# Reshaping a minibinder for a pertussis fimbrial subunit

The target is the serotype 2 fimbrial subunit of Bordetella pertussis, the whooping cough bacterium. Its site consists mostly of β-strands, bordered by loops and short helices. A 94-residue minibinder pairs a strand with those strands and rests helices alongside.

Target sequence: DDGTIVITGTITDTTCVIEDPSGPNHTKVVQLPKISKNALKANGDQAGRTPFIIKLKDCPSSLGNGVKAYFEPGPTTDYSTGDLRAYKMVYATNPQTQLSNITAATEAQGVQVRISNLNDSKITMGANEATQQAAGFDPEVQTGGTSRTVTMRYLASYVKKNGDVEASAITTYVGFSVVYP

Starting binder: QKIFKGRFVFVFFHGEIVEDENPDIVDALEKVFSAITKFVEKGQYSEKDFLKSKEMQEVIKEWAKKGNKKVLKFFKSKEFFKIMDQRFKEFNEQ

Structure prediction before any mutation:
Amino acid sequence: DDGTIVITGTITDTTCVIEDPSGPNHTKVVQLPKISKNALKANGDQAGRTPFIIKLKDCPSSLGNGVKAYFEPGPTTDYSTGDLRAYKMVYATNPQTQLSNITAATEAQGVQVRISNLNDSKITMGANEATQQAAGFDPEVQTGGTSRTVTMRYLASYVKKNGDVEASAITTYVGFSVVYP
Amino acid sequence: QKIFKGRFVFVFFHGEIVEDENPDIVDALEKVFSAITKFVEKGQYSEKDFLKSKEMQEVIKEWAKKGNKKVLKFFKSKEFFKIMDQRFKEFNEQ
């Protein structure tokens, strides 16, 4: 039962450092635009598409092509829709201590959050890594050095679900890990 | 294939849904948001460059072809530019 050493070795055995999300907790907030509920009329309607990035640095020069995120299942995962449940909570404080507070809030009706590739193809929340369909991204050389960076770009959007959409602030989240080729 | 699993790493999504708005303005804004996604796909993040971009010009031309003066006036309004300023501020502060 020495998984701590193996886990630490696996982390340091990773080829890159997460640059964005930054900081010791590697947490990022993606602000979706303010939208009218009239943008979400029919089930499946999407609105407020927002690009966001996950950036890696200090990657070795030997890193292969097709680095991608795996968006991990968790308490916000709606397995029946493949999207993220959204909650009526104003995001205001320390995100790491707020996870259970977010999912304890009232779930928003008629709307979830979808994560997609830049070509608008869905990345299915709750799917395993082989079937989730997140796009991969290739390393790029840093100016003046041999290290590589990887910038992964995805979209988040509101997506209409069954039920009446209410005017509200909403918050959700997803964990991720990096998949190396 | 290797999965790197470190400490819990999370992306939080905050949104705000408001009451009704003019349907043409809603549709126009969604076209602008989609144009932004195409613009940033090329690795471009400047609001000034976006507003002059092919992507934004195509949105404007689409609404001009429809003859929708209300939407065209909106694209020139203080309200629209406030939305764009905030959008690009938020995007660049991610």

All structures and binding effects are computed, not measured, and may be mistaken. Each trial mutates the parent sequence, meaning the best binder so far.

## Trial 1

V9L, I17L and R87W together would impair recognition of the target. True?

Probably true, the prediction suggests. Leu17 lacks isoleucine's contacts with target Lys37, Val165 and Ala167. Trp87 trades hydrogen bonds to target Gln31 and Thr50 for one to Arg49, while Leu9 keeps valine's partners. No single mutation can be blamed.

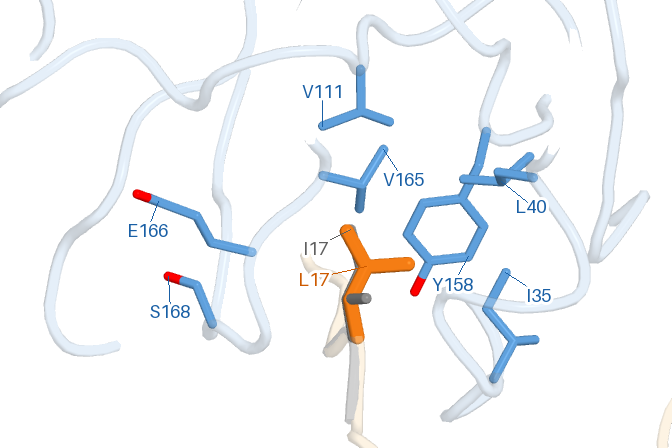
I17L near target Ile35, Val111 and Tyr158, with the old side chain gray, the new orange and target residues blue. Here and below, any dashes link polar atoms that lie close in one sampled model; a bond that most other predictions lack is treated as absent in the text.

## Trial 2

How do F4S, R7G and F10L change binding?

They probably erode predicted binding. Ser4 gives up packing against target Ile11 and Tyr180, and Leu10 against Leu99 and Gly175; Gly7 only grazes the surface. Losing two broad, nonpolar rings may be the cost.

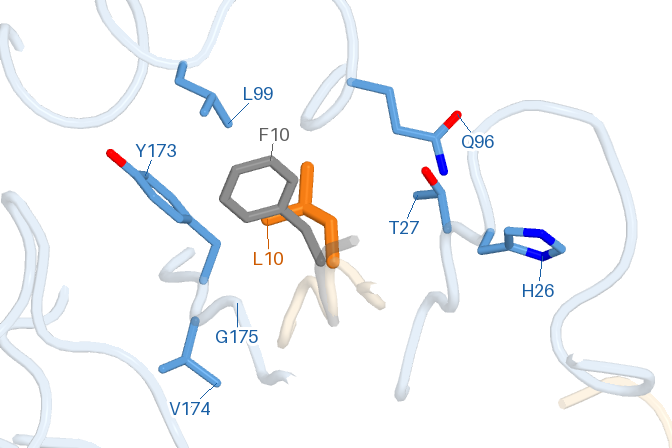
F10L beside target Leu99, Tyr173 and Gly175.

## Trial 3

Is I3F with F13T positive, negative or null for affinity?

Strongly negative, as predicted. In the parent sequence, Ile3 touches target Val179, and Phe13 sits in a hydrophobic pocket including target Val30, Phe52, Leu84 and Ile115. The variant cannot be placed reliably, so its contacts are unknown.

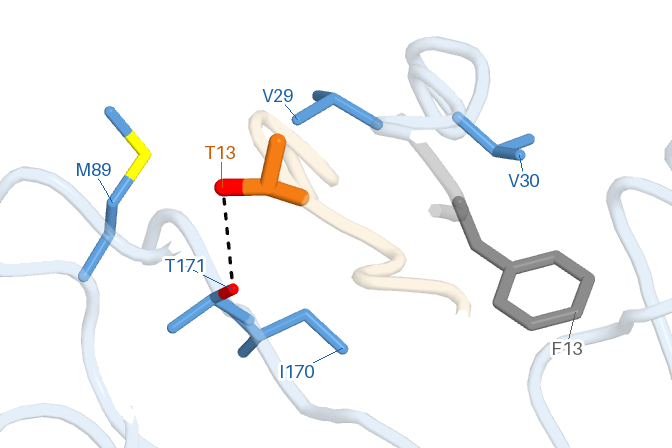
F13T near target Val30 and Thr171, with the old binder overlaid on the new pose.

## Trial 4

Is binding enhanced by E41M?

No, predicted binding is greatly diminished. On the binder's first helix, Met41 keeps glutamate's contact with target Leu118 and adds Asn119. Some distant strand contacts disappear, but the local change does not explain the drop.

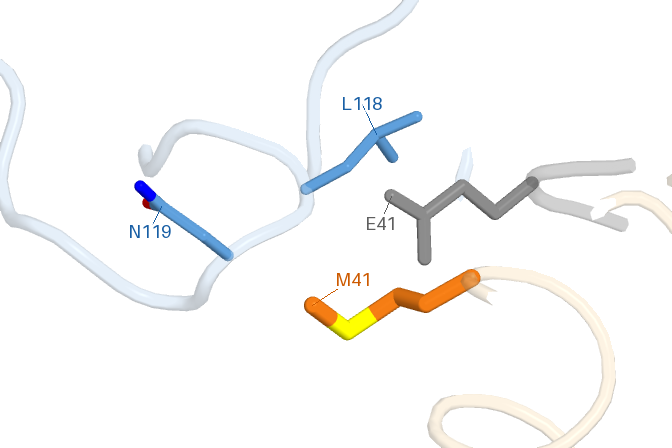
E41M beside target Leu118 and Asn119.

## Trial 5

Would F13T alone be a gain or a loss for binding?

A large predicted loss. Thr13 leaves the pocket, and its backbone pairs with target Val30 and Leu32 instead of Thr172 as the pose shifts. Small, polar threonine seems unable to anchor the strand as phenylalanine does.

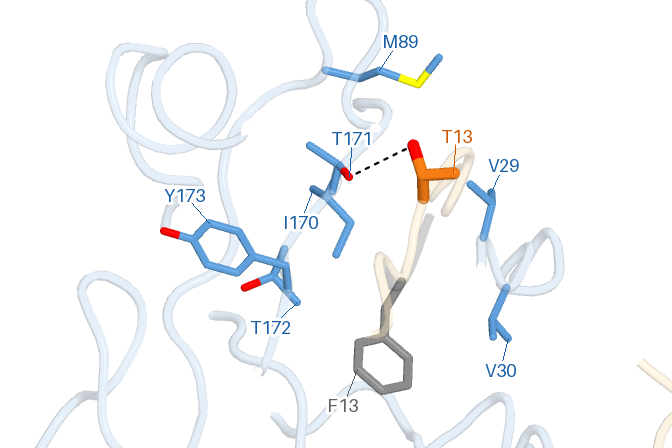
F13T near target Val30, Thr171 and Thr172.

## Trial 6

Should I expect F10I to boost binding?

No, expect a decline. In the binder's strand, Ile10 still meets target Leu99 and Tyr173 and adds a backbone hydrogen bond to His26, but loses Gly175. These modest changes offer no clear explanation.

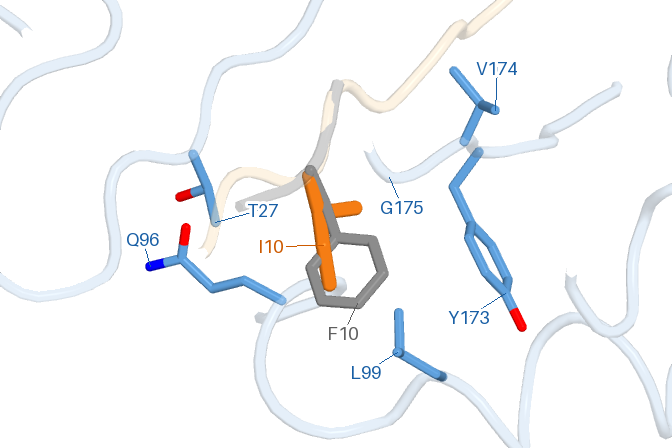
F10I among target Leu99, Tyr173 and Gly175.

## Trial 7

Q1K would impair recognition of the target. True?

True, and severely so in the prediction. The binder's first residue moves from target Val179 to Thr10, and binder Lys2 ends up near target Lys68. Repulsion between those positive charges may contribute.

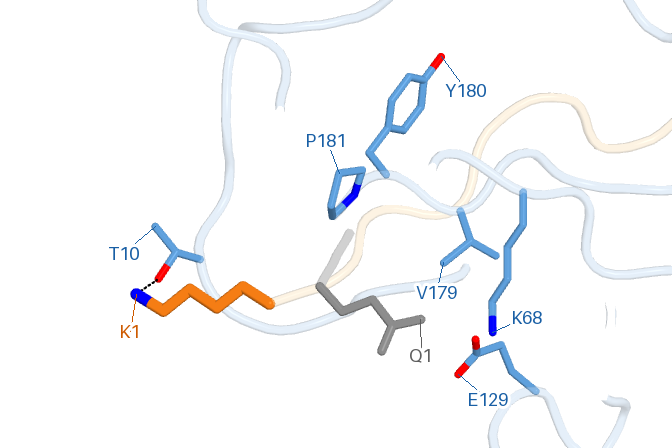
Q1K with target Thr10, Lys68 and Val179.

## Trial 8

What do F10I, V26F and E93G do to binding?

They boost predicted binding, and all three enter the parent sequence. On the first helix, Phe26 lies against target Lys34, Ile35 and Ser36, whereas valine meets Ala39. Ile10 repeats its earlier contacts, and Gly93 hardly reaches the target. Since F10I alone fares worse, the benefit presumably involves V26F, E93G or both.

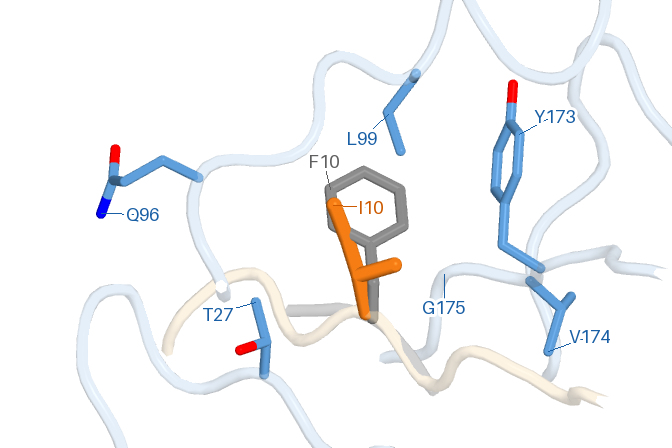
F10I near target Thr27, Leu99 and Tyr173.

## Trial 9

Does V11W rate as positive, negative or null for affinity?

Null, by prediction. Trp11 keeps valine's contact with target Phe176 and adds others, including Pro21, Phe52 and Ile53. Neighboring binder residues Ile10 and Phe12 lose some packing, perhaps offsetting what the larger ring offers.

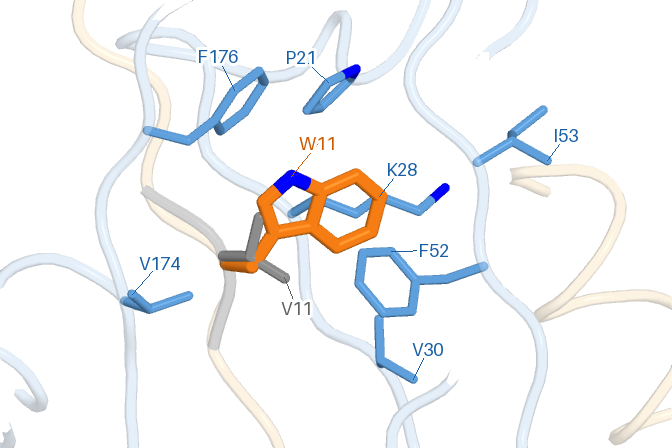
V11W among target Pro21, Phe52 and Phe176.

## Trial 10

Is binding enhanced by the H14M variant?

No, predicted binding is slightly diminished. Met14 preserves backbone pairing with target Val30 and Leu32 but lacks histidine's hydrogen bonds to Ile170 and Thr171. This strand position appears to benefit from a polar side chain.

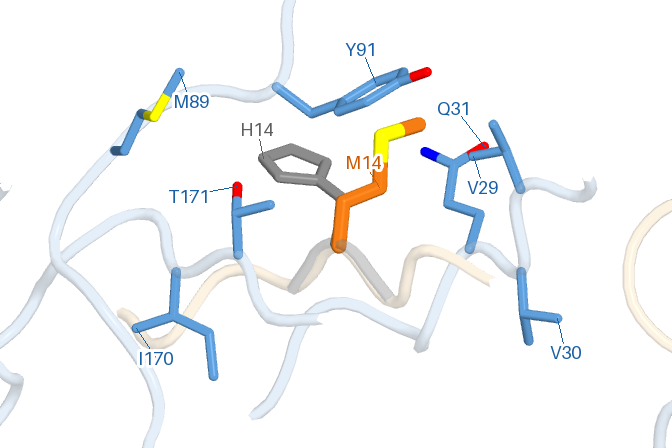
H14M beside target Tyr91, Ile170 and Thr171.

## Trial 11

Would F4H with V9Y be a gain or a loss?

A slight predicted gain, and both are carried forward. His4 exchanges target Glu129 and Val179 for Ile18, Tyr180 and a backbone hydrogen bond to Val178. Tyr9 retains target His26 and Phe176 and, being longer than valine, also reaches Ile18. Either mutation could be responsible.

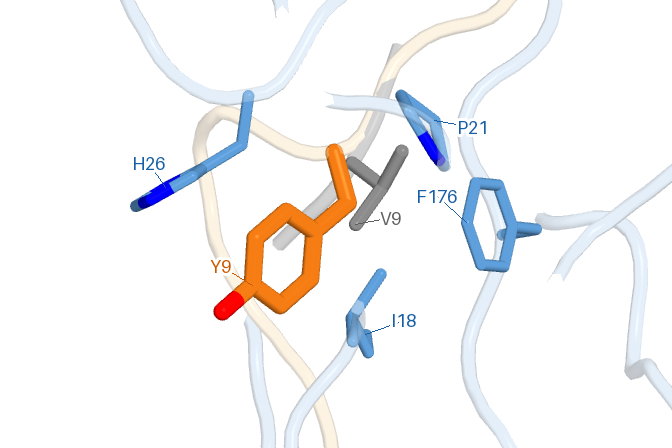
V9Y with target Ile18, His26 and Phe176.

## Trial 12

Should I expect tighter binding from V40L?

No, expect weaker binding. Binder Val40 touches target Pro51 and Leu118, whereas Leu40 keeps only Pro51. The more compact valine may fit this face of the helix better.

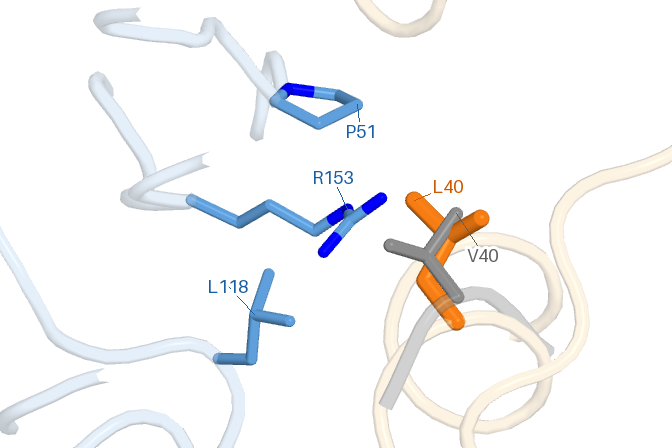
V40L near target Pro51, Leu118 and Arg153.

## Trial 13

Combining I3F, Y9V and F13T would impair recognition. True?

True, recognition is predicted to suffer. Thr13 again vacates the pocket, and the strand slips: Val9 takes over binder Ile10's contacts with target Lys28, Leu99 and Tyr173. Phe3 picks up target Thr14. The resemblance to trial 5 points to F13T.

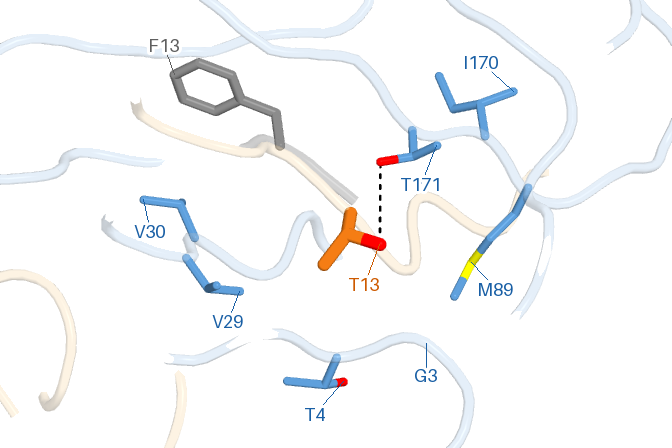
F13T beside target Val30, Ile170 and Thr171.

## Trial 14

How does K5L change binding?

It slightly boosts predicted binding and joins the parent sequence. This loop position only brushes the target, at Ser177 before and Ile11 after. Elsewhere, binder Tyr45 gains a hydrogen bond to target Arg153, and binder Glu90 a salt bridge to target Lys28, so the benefit may be indirect.

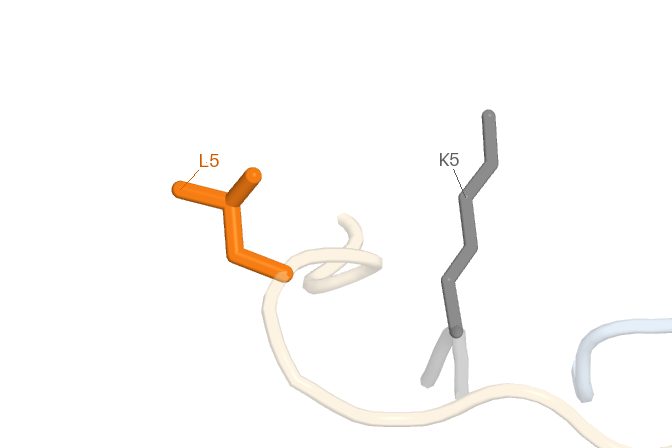
K5L with the old binder overlaid on the new pose and no target residue close enough to draw.

## Trial 15

Is E30V positive, negative or null for affinity?

Sharply negative in the prediction. From the first helix, Glu30 rests against target Ala47 and hydrogen-bonds to the Gly48 backbone. Valine's short, nonpolar side chain cannot make that bond and scarcely meets the target, plausibly loosening the helix's hold.

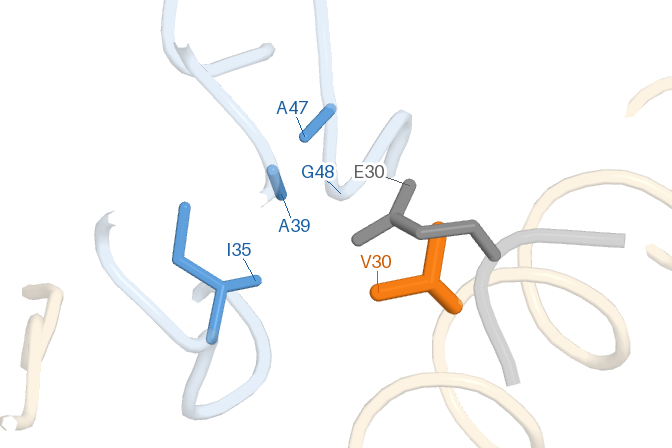
E30V near target Ile35, Ala47 and Gly48.

## Trial 16

Is binding enhanced by I3L, R7D and H14V together?

No, modelled binding is diminished. Leu3 moves from target Ile11 to Tyr180, and Asp7 gains target His26. Val14 lacks histidine's hydrogen bonds to target Gln98 and Thr171, echoing H14M, though its share is not isolated.

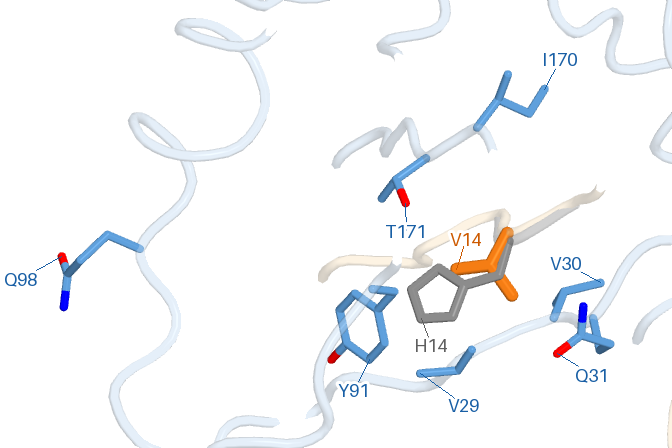
H14V among target Tyr91, Gln98 and Thr171.

## Trial 17

Would V11S, F13S and G15N bring a gain or a loss?

A large computed loss. The pose shifts, with Ser11 leaving target Phe176 and Ser13 abandoning the pocket. Asn15 adds contacts with target Leu32 and Tyr158, but these apparently cannot replace the buried hydrophobic side chains.

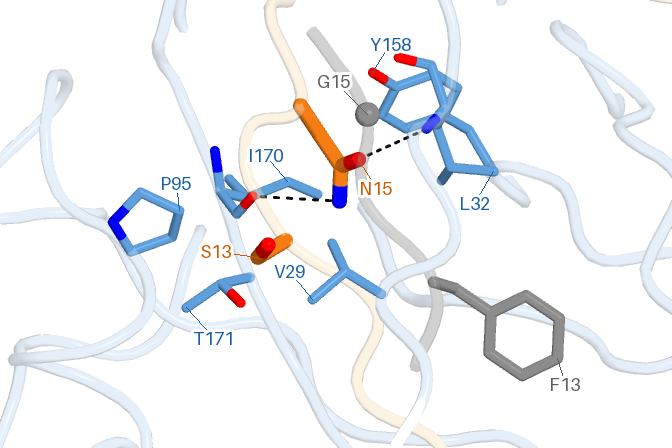
F13S and G15N near target Leu32, Pro95 and Tyr158, with the old binder overlaid on the new pose.

## Trial 18

Should I expect I17Y, R87L and F91V to boost binding?

No, expect little change. Tyr17 keeps isoleucine's partners and extends to target Glu166, Ala167 and Ile170. Leu87 forfeits hydrogen bonds to target Gln31 and Thr50, and Val91 loses target Ile53 while its backbone bonds to Arg153. Gains and losses may cancel.

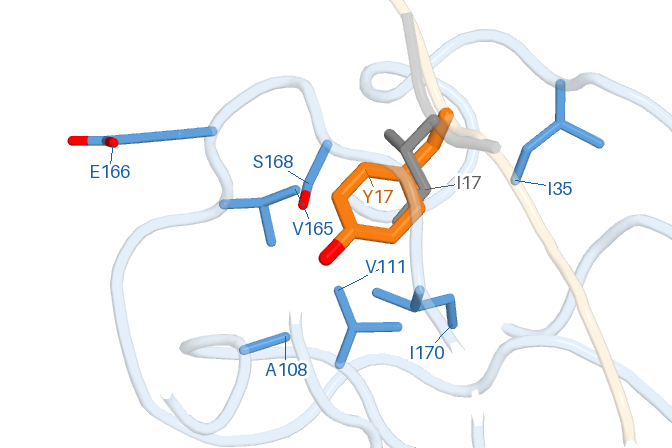
I17Y among target Ile35, Val111 and Glu166.

## Trial 19

E19F with F33Y would impair recognition. True?

Not true; predicted recognition stays about steady. Tyr33 meets target Pro33 and Gly48 just as phenylalanine does. Phe19 gives up a salt bridge to target Lys37, suggesting that this charge pair is dispensable here.

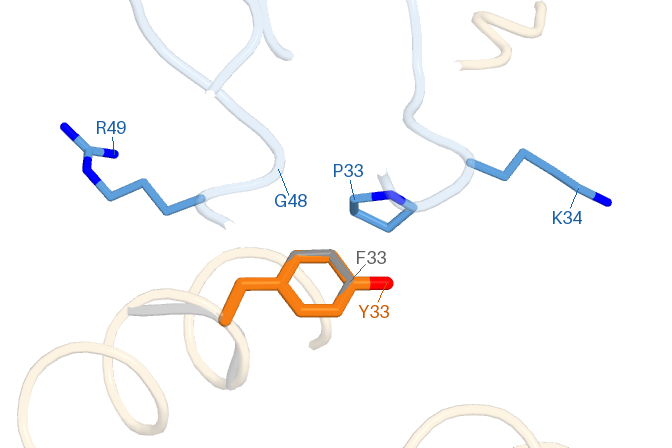
F33Y beside target Pro33 and Gly48.

## Which design comes out best?

The design from trial 14, carrying F4H, K5L, V9Y, F10I, V26F and E93G, is predicted to bind far better than the start, with a confidently modelled interface.

Final binder: QKIHLGRFYIVFFHGEIVEDENPDIFDALEKVFSAITKFVEKGQYSEKDFLKSKEMQEVIKEWAKKGNKKVLKFFKSKEFFKIMDQRFKEFNGQ

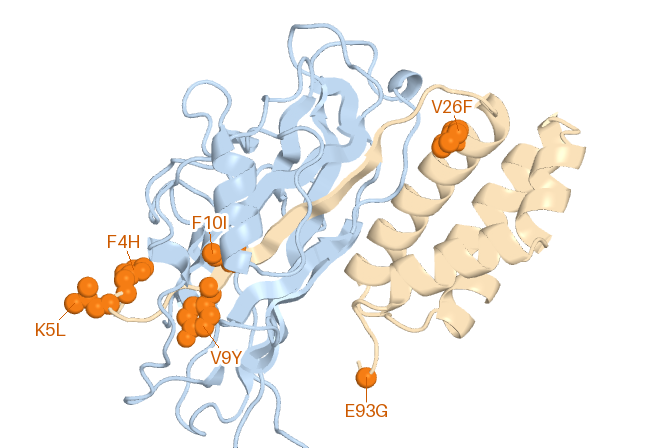
The whole final complex, with the target pale blue, the binder pale orange and side chains that differ from the start as orange spheres.

## What does this target want from a binder?

The predictions favor a strand, binder positions 9 to 17, that pairs its backbone with target strands on both sides. Its clearest anchor is Phe13, a large hydrophobic ring in the pocket around target Phe52, Leu84 and Ile115. Binder position 14 appears to prefer hydrogen-bonding histidine, while nonpolar Val11 and Ile17 can give way to aromatics without evident gain, the latter tested only in combination.

On the binder's first helix, the predictions favor glutamate at 30 and 41 and compact valine at 40. Aromatics at binder positions 9 and 26 accompany improvements, though neither is tested alone, and leucine at 5 helps slightly.

They argue against small polar residues at binder position 13, lysine at 1, and the nonpolar replacements tried at 14, 30 and 41. Extra contacts alone are no promise of better predicted binding, so the safer course is to keep the pocket filled and the strand in register.